# Antibody variants against the hydrogenase maturation factor HypA

A helical phenylalanine marked the site where an antibody Fv met the bacterial hydrogenase maturation factor HypA. The heavy chain gathered around its ring, while the light chain faced acidic residues nearby. All structures and binding changes described here were predicted by computation rather than observed experimentally.

Target sequence: MHEVSLMENTLNIALDCASAQNASKIHRLKMRVGDLSGVVPDALEFAFDVVTRGTIAEGAKFEIERVPVVCHCSTCDRNFEPIDLFYECPHCHQLTYQIQSGQEIELTSLEVS

Starting antibody: VH: QVQLVQSGAEVKKPGSSVKVSCKASGYTFTDHFISWVRQAPGQGLEYLGIIDTYAGAANYNEKFKGRVTITADKSTSTAYMELSSLRSEDTAVYYCARPGDEEDENPFDLYVWGQGTMVTVSS VL: DVVMTQSPLSLPVTLGQPASISCRSSQSLLKSYGYTSLYWFQQRPGQSPRRLIYKVSNRASGVPDRFSGSGSGTDFTLKISRVEAEDVGVYYCMQSLKTTPTFGQGTKLEIK

A model of the two together, with the target as the first chain:
């Protein structure tokens, strides 16, 4: 995953949203990033600092919410968080590949003025 | 084997510039960030800056902003650090380093180190 | 900037005895997304630094299990359960909370 390119795309969305509201400054940007997304949070923070230079988002607070991997066991009709990359239901011990969360890459909030 | 091999020692006069190279081998150069750290004789470690070798984007310690430039050449798998307007207090060993291969690696992690380049600034 | 303070700065130890090095940060190193970027490095005389511990408590590959890291928030510790002659050198903690990594001043470990 190339976090600078991801951030460039995210910043373009944020700038379009800010422009639509006639904002002159972005103060805060928040993303949800899944543990299975392939995105490294520290690399994304580096990318934010570099990509926002010279834009109305320069110096903004950047927040990352990690989203854990959640799987669904259809046998037990339950969700669970897998341990150590095993996709085994802790109740019935069957393997499942039904992923409910953990793949997210989403811009979720923007504070402007 | 993974290696970072740096250019040789330099003796410079105050006011000049130095450019230190850091050639990577044994891995895909663009897979890892490269950081630069220095150590004055008998002193501790001081972070200078970092480059995303894939994107070519760099970030610097504010103490050195305006004097340090970090670049990468993908075609030769080599990172460079240039320090301008040299002063006697810039006399140090300059190291490059890259992160480990662990999942969730921090770009600022310093696992593989170069051998260091002594830069001496004297009048 | 986050200030990293090590103690002691000089640590003479009898061979085979334990050693403990403290590192304190001027602010919490816990990131909002759930981990602490605190590292320990060893620099033997005349050599480049070597990563010992990453993310507080994880030993780097090839680091003997006599080295362990612990701590949280602002207080961190590197322990060597039984000091060997090869452990002589200077030990640094480092933080990478957000922008510019900073190091502690170093702790010089010597066999007395």
């Amino acid at each position: 995953m190339h976090e600078v390119s991801l951030m460039e795309n995210t910043l373009n969305i944020a700038l379009d949203c800010a422009s639509a509201q006639n904002a002159s400054k972005i103060h805060r940007l928040k993303m949800r990033v899944g543990d299975l997304s392939g995105v490294v949070p520290d690399a994304l923070e580096f990318a934010f600092d570099v990509v926002t230079r010279g834009t109305i988002a320069e110096g903004a607070k950047f927040e990352i919410e990690r989203v854990p991997v959640v799987c669904h066991c259809s046998t037990c009709d339950r969700n669970f968080e897998p341990i150590d990359l095993f996709y085994e239901c802790p109740h019935c011990h069957q393997l499942t590949y039904q992923i409910q969360s953990g793949q997210e890459i989403e811009l979720t909030s923007l504070e402007v003025s | 084997q993974v290696q970072l091999v740096q250019s040789g020692a330099e003796v410079k006069k105050p006011g000049s510039s130095v450019k230190v190279s850091c050639k990577a081998s044994g891995y895909t150069f663009t897979d890892h960030f490269i950081s630069w750290v220095r150590q004055a004789p008998g002193q501790g470690l001081e972070y200078l800056g970092i480059i995303d070798t894939y994107a070519g984007a760099a970030n610097y310690n504010e103490k050195f902003k305006g004097r340090v430039t970090i670049t990468a050449d993908k075609s030769t798998s080599t990172a460079y650090m240039e320090l301008s307007s040299l002063r006697s207090e810039d006399t140090a060993v300059y190291y490059c380093a890259r992160p480990g291969d662990e999942e969730d690696e921090n770009p600022f992690d310093l696992y593989v180190w170069g051998q260091g380049t002594m830069v001496t600034v004297s009048s | 900037d986050v200030v990293m303070t090590q103690s002691p700065l000089s640590l003479p130890v009898t061979l085979g005895q334990p050693a403990s090095i403290s590192c304190r940060s001027s602010q919490s190193l816990l990131k909002s997304y759930g981990y602490t970027s605190l590292y320990w490095f060893q620099q033997r005389p005349g050599q480049s630094p070597r990563r010992l511990i990453y993310k507080v408590s994880n030993r780097a590959s090839g680091v003997p299990d006599r080295f362990s890291g612990s701590g949280s928030g602002t207080d961190f510790t590197l322990k060597i359960s039984r000091v060997e002659a090869e452990d002589v050198g200077v030990y640094y903690c480092m933080q990478s909370l957000k922008t510019t990594p900073t190091f502690g001043q170093g702790t010089k470990l010597e066999i007395k």

Numbering is sequential along each chain, and antibody residues are labelled heavy or light. Initially, heavy F33, I50, D52 and N59 surrounded target F46, and light K31, Y33 and Y35 converged on target D42. Each variant was compared with the parent sequence, the best design at that point.

## 1. Heavy D52L and Y54Q

Heavy D52L with Y54Q came out far behind in the prediction. These CDR-H2 positions had rested against target F46 and H2, respectively. The variant could not be placed reliably, leaving its contacts and each mutation's share of the loss unknown.

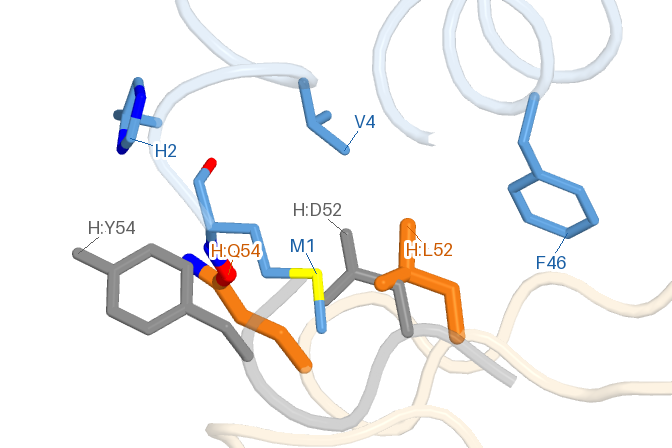
Heavy D52L and Y54Q near target M1, H2, V4 and F46, with old side chains gray, new ones orange and target residues blue. These views use one predicted model apiece and draw its polar contacts as dashes; the text follows the consensus of the predictions, so the two can differ.

## 2. Light K31Y and Y33N

Predicted affinity was much lower with light K31Y and Y33N in CDR-L1. Light K31 had formed a salt bridge with target D42, while light Y33 hydrogen-bonded to target D42 and E45. No dependable pose emerged, plausibly because both a complementary charge and a broad packing surface were removed.

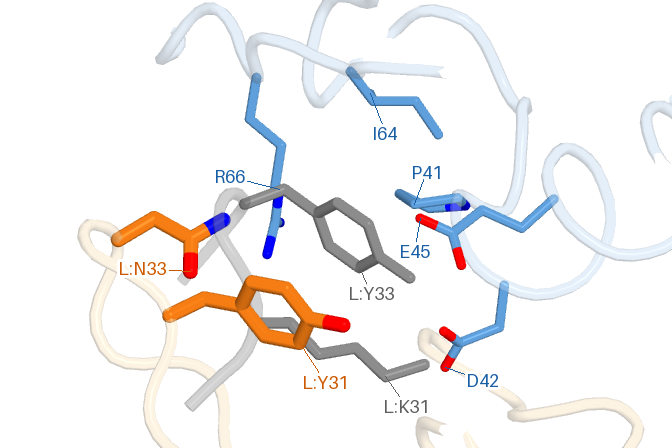
Light K31Y and Y33N, overlaid on the earlier pose, with target P41, D42, E45, I64 and R66.

## 3. Heavy A58I and P107Y

Heavy A58I with P107Y had a strongly negative predicted effect. The heavy A58 backbone had hydrogen-bonded to target R53, and heavy P107 in CDR-H3 had nestled against target D42 and A43. Larger side chains may not have fitted, but the new geometry was uncertain.

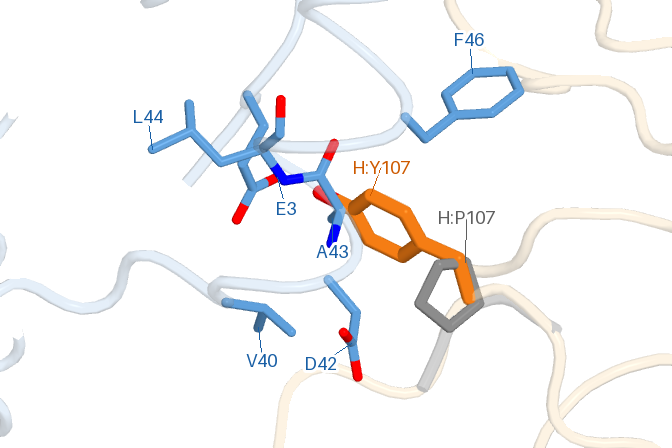
Heavy P107Y, overlaid on the earlier pose, with target E3, V40, D42, A43, L44 and F46.

## 4. Heavy D52Y

Heavy D52Y alone lowered predicted affinity sharply. The aspartate had lain against target F46, whereas tyrosine yielded no trustworthy complex. Together with the earlier leucine variant, this suggested that a short polar residue suited the position better than hydrophobic bulk.

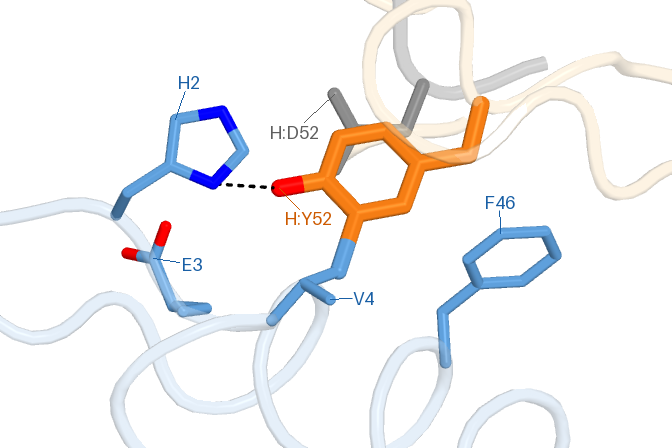
Heavy D52Y with target H2, E3, V4 and F46.

## 5. Light Y33G

Light Y33G fell far behind in the prediction. Glycine removed the hydrogen-bonding hydroxyl and a ring that had spanned target P41, D42, E45, I64 and R66. Although the resulting pose was unresolved, this single mutation implicated the tyrosine directly.

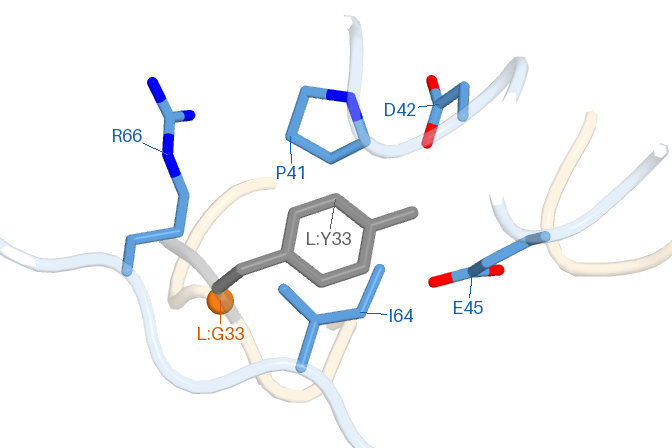
Light Y33G with target P41, D42, E45, I64 and R66.

## 6. Heavy A55Y and light Y35R

The predicted effect of heavy A55Y with light Y35R was negative. Heavy A55 had touched target V4, and light Y35 had hydrogen-bonded to target D42. Arginine could in principle complement that acid, but no reliable structure supported such a pairing.

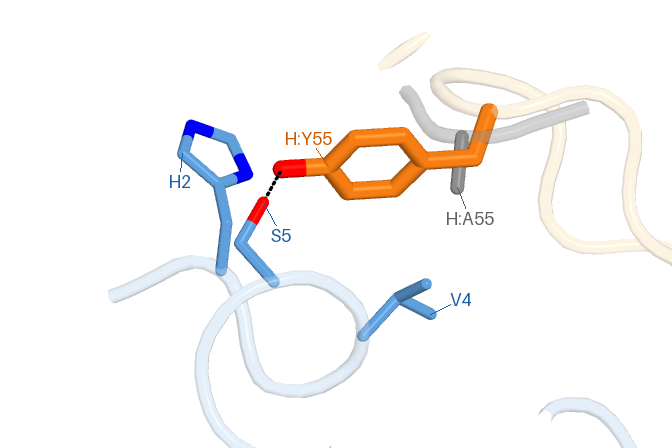
Heavy A55Y with target H2, V4 and S5.

## 7. Heavy F108Y

Heavy F108Y came out ahead in the prediction and entered the parent sequence. The mutation added a hydroxyl to a CDR-H3 ring that only grazed target F46 before and after, so the contacts did not explain the gain.

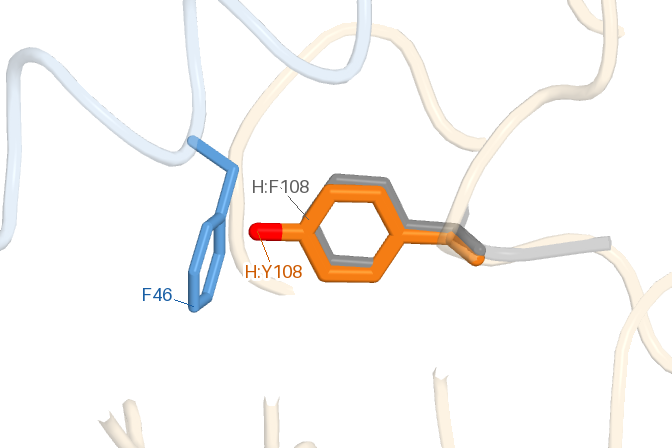
Heavy F108Y with target F46.

## 8. Heavy E105P and light T99S

Predicted affinity was higher with heavy E105P and light T99S, and both were kept. The proline settled against target V40, which glutamate had only brushed, while the CDR-L3 serine largely withdrew from target D49. Heavy Y108 gained packing with target F46, and light Y35 with target P41 and R66. Improved packing may have outweighed the loss of light-chain polar bonds to target D42 and E45.

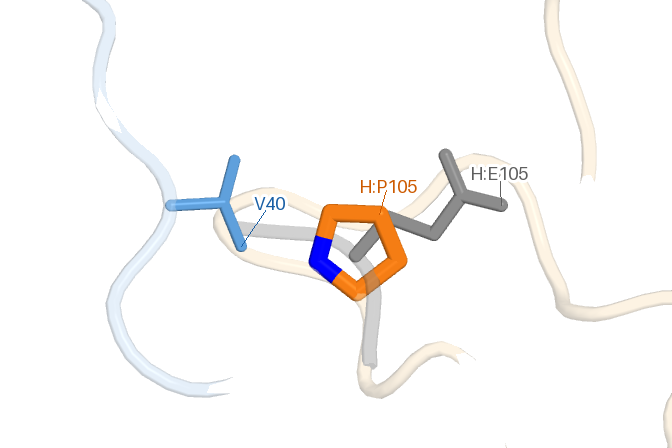
Heavy E105P with target V40.

## 9. Heavy Y54E and P105A

Heavy Y54E with P105A had a positive predicted effect, and both were carried forward. Glutamate preserved the packing against target H2 and added a hydrogen bond, while alanine loosened contact with target V40. Light K31 regained a salt bridge, and light Y33 a hydrogen bond, to target E45. These polar gains offered a plausible explanation, though neither mutation was isolated.

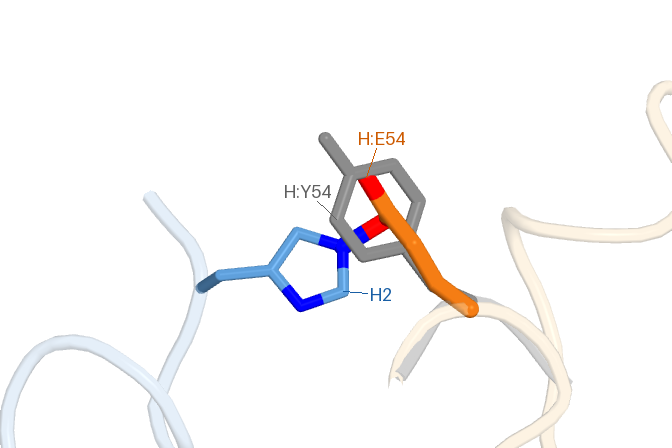
Heavy Y54E with target H2.

## 10. Heavy N106S and light K31Y

With heavy N106S and light K31Y, predicted affinity was far lower. Serine maintained the asparagine's hydrogen bond to target D42, but tyrosine exchanged salt bridges with target D42 and E45 for contact with P41. The pose shifted, separating heavy A55 from target V4. The lost charge seemed the likelier cause.

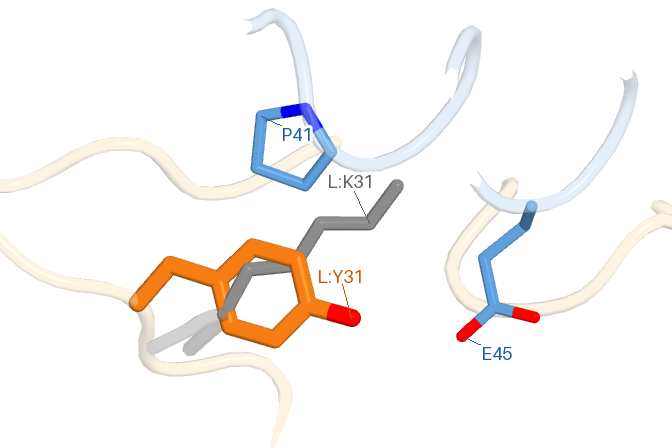
Light K31Y with target P41 and E45, the old binder overlaid on the new pose.

## 11. Heavy N106D and light Y33H

Heavy N106D with light Y33H finished far behind in the prediction. Histidine retained hydrogen bonds to target D42 and E45 but no longer packed against them. The new aspartate replaced a hydrogen bond to target D42 with a nearby negative charge, suggesting repulsion that added contacts elsewhere could not offset.

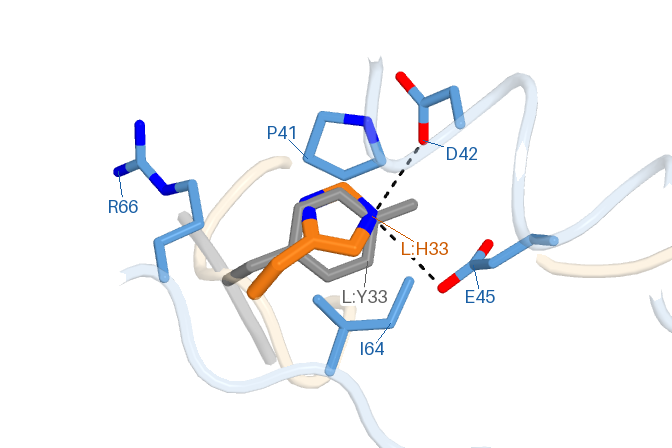
Light Y33H with target P41, D42, E45, I64 and R66.

## 12. Heavy N59H and light Y33Q

The predicted effect of heavy N59H with light Y33Q was strongly negative. Histidine kept the hydrogen bond to target R53 but lost contact with V50. Glutamine still bonded to target D42 and E45 but lost I64 and R66, and heavy N106 disengaged from target D42. Preserving the tyrosine's bonds to the acids was apparently not enough.

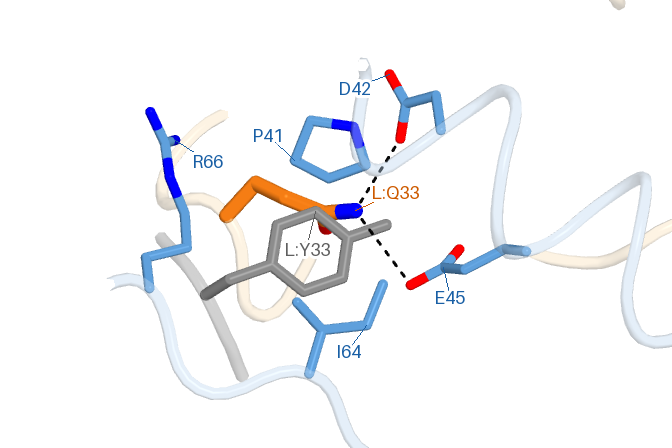
Light Y33Q with target P41, D42, E45, I64 and R66.

## 13. Heavy N59E and D104V

Heavy N59E and D104V together gave much lower predicted affinity. Glutamate reached target F46 but gave up the hydrogen bond to target R53 and approached D49, probably a repulsive arrangement. Valine made no lasting contact where aspartate had skimmed target V40 and D42.

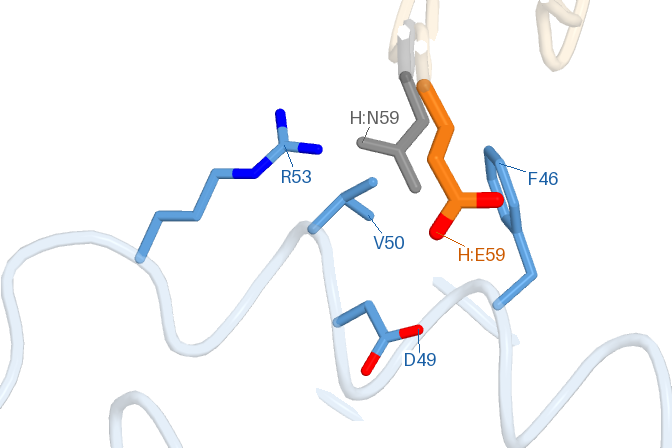
Heavy N59E with target F46, D49, V50 and R53.

## 14. Heavy E54Y and A58T

Heavy E54Y with A58T left predicted affinity essentially unchanged, and the parent sequence was retained. Tyrosine touched target H2 without the hydrogen bond, while the threonine backbone gained one to target R53. These changes may have cancelled, or each may have mattered little.

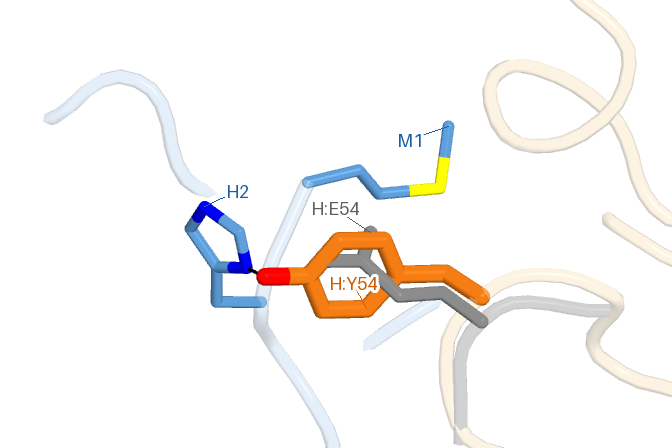
Heavy E54Y with target M1 and H2.

## 15. Heavy E103Y and light K31Y

The prediction placed heavy E103Y with light K31Y far behind, without a credible pose. Heavy E103 had scarcely reached target V40, whereas light K31 had paired with target D42 and E45. Removal of the lysine was again the more plausible cause.

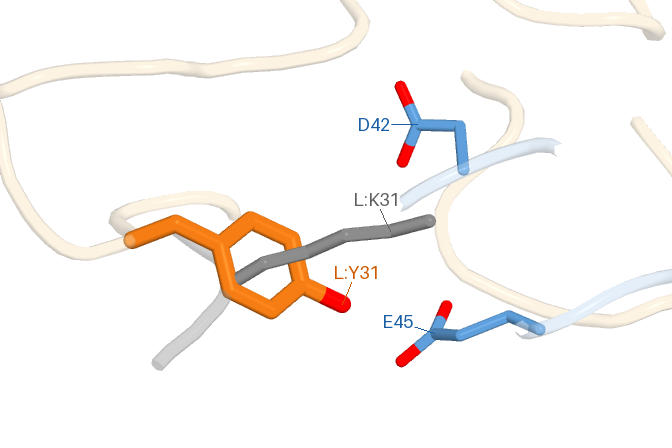
Light K31Y, overlaid on the earlier pose, with target D42 and E45.

## 16. Heavy F33I and E103R

Predicted affinity was lower for heavy F33I with E103R. The CDR-H1 isoleucine kept contact with target F46 and added M1, while arginine remained marginal to target V40. The contacts gave no clear reason, although an aromatic ring may have matched target F46 better.

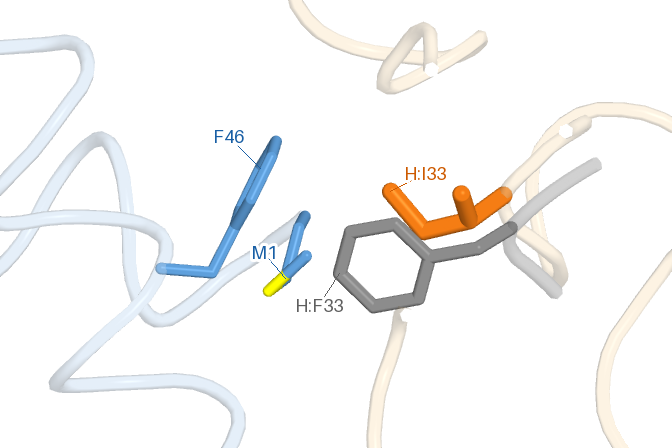
Heavy F33I with target M1 and F46.

## 17. Heavy I50Y and E54T

Heavy I50Y with E54T had a large negative predicted effect. Isoleucine had pressed against target F46, and glutamate had hydrogen-bonded to target H2. Tyrosine may have crowded the target's ring, but the modelled placement was too uncertain to tell.

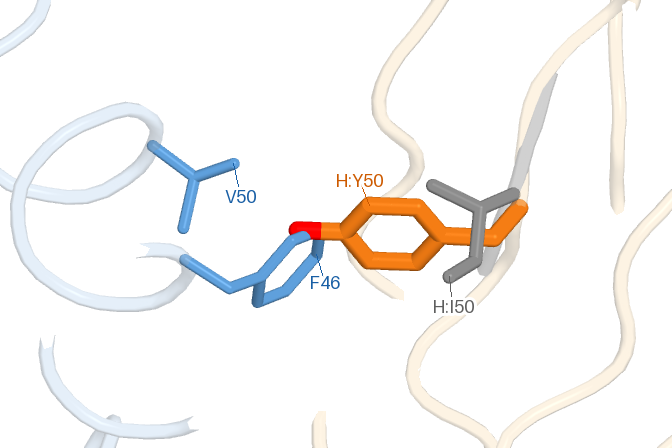
Heavy I50Y, overlaid on the earlier pose, with target F46 and V50.

## The resulting design and the target's preferences

Variant 9 was the best overall, with far higher predicted affinity than the starting antibody. It carried heavy Y54E, E105A and F108Y, and light T99S.

Final antibody: VH: QVQLVQSGAEVKKPGSSVKVSCKASGYTFTDHFISWVRQAPGQGLEYLGIIDTEAGAANYNEKFKGRVTITADKSTSTAYMELSSLRSEDTAVYYCARPGDEEDANPYDLYVWGQGTMVTVSS VL: DVVMTQSPLSLPVTLGQPASISCRSSQSLLKSYGYTSLYWFQQRPGQSPRRLIYKVSNRASGVPDRFSGSGSGTDFTLKISRVEAEDVGVYYCMQSLKSTPTFGQGTKLEIK

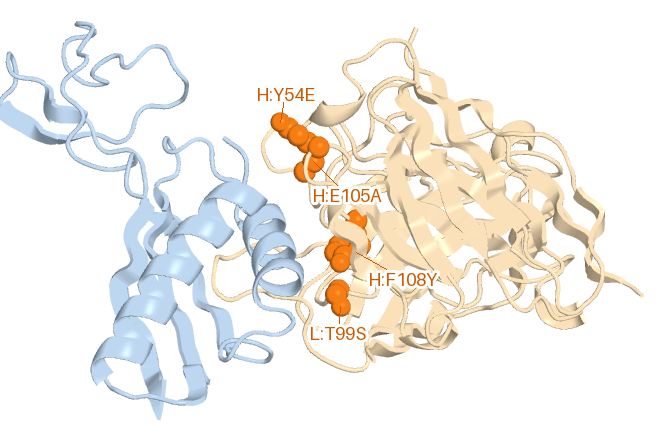
The final complex, with the target pale blue, the binder pale orange and side chains differing from the start as orange spheres.

Around target D42 and E45, the predictions favored positive charges and hydrogen-bond donors. Light K31 bridged both acids, while light K55 and heavy N106 engaged target D42. Light Y33 combined hydrogen bonding with aromatic packing out to target I64 and R66, supported by light Y35, and every variant replacing it fell far behind.

Around target F46, the predictions favored a close-fitting cradle of aromatic heavy F33 and Y108, aliphatic I50 and short, polar D52. At the edges, compact heavy A55 and P107 met target V4 and A43, and neutral heavy N59 bonded to target R53. Heavy position 54 appeared to accept glutamate or tyrosine.

The predictions disfavored added bulk at heavy positions 50 and 52, new acids beside target D42 or D49, and loss of the light K31 charge or Y33 ring. Of these, only heavy D52Y and light Y33G were tested alone, so the rest remained inferences from paired mutations.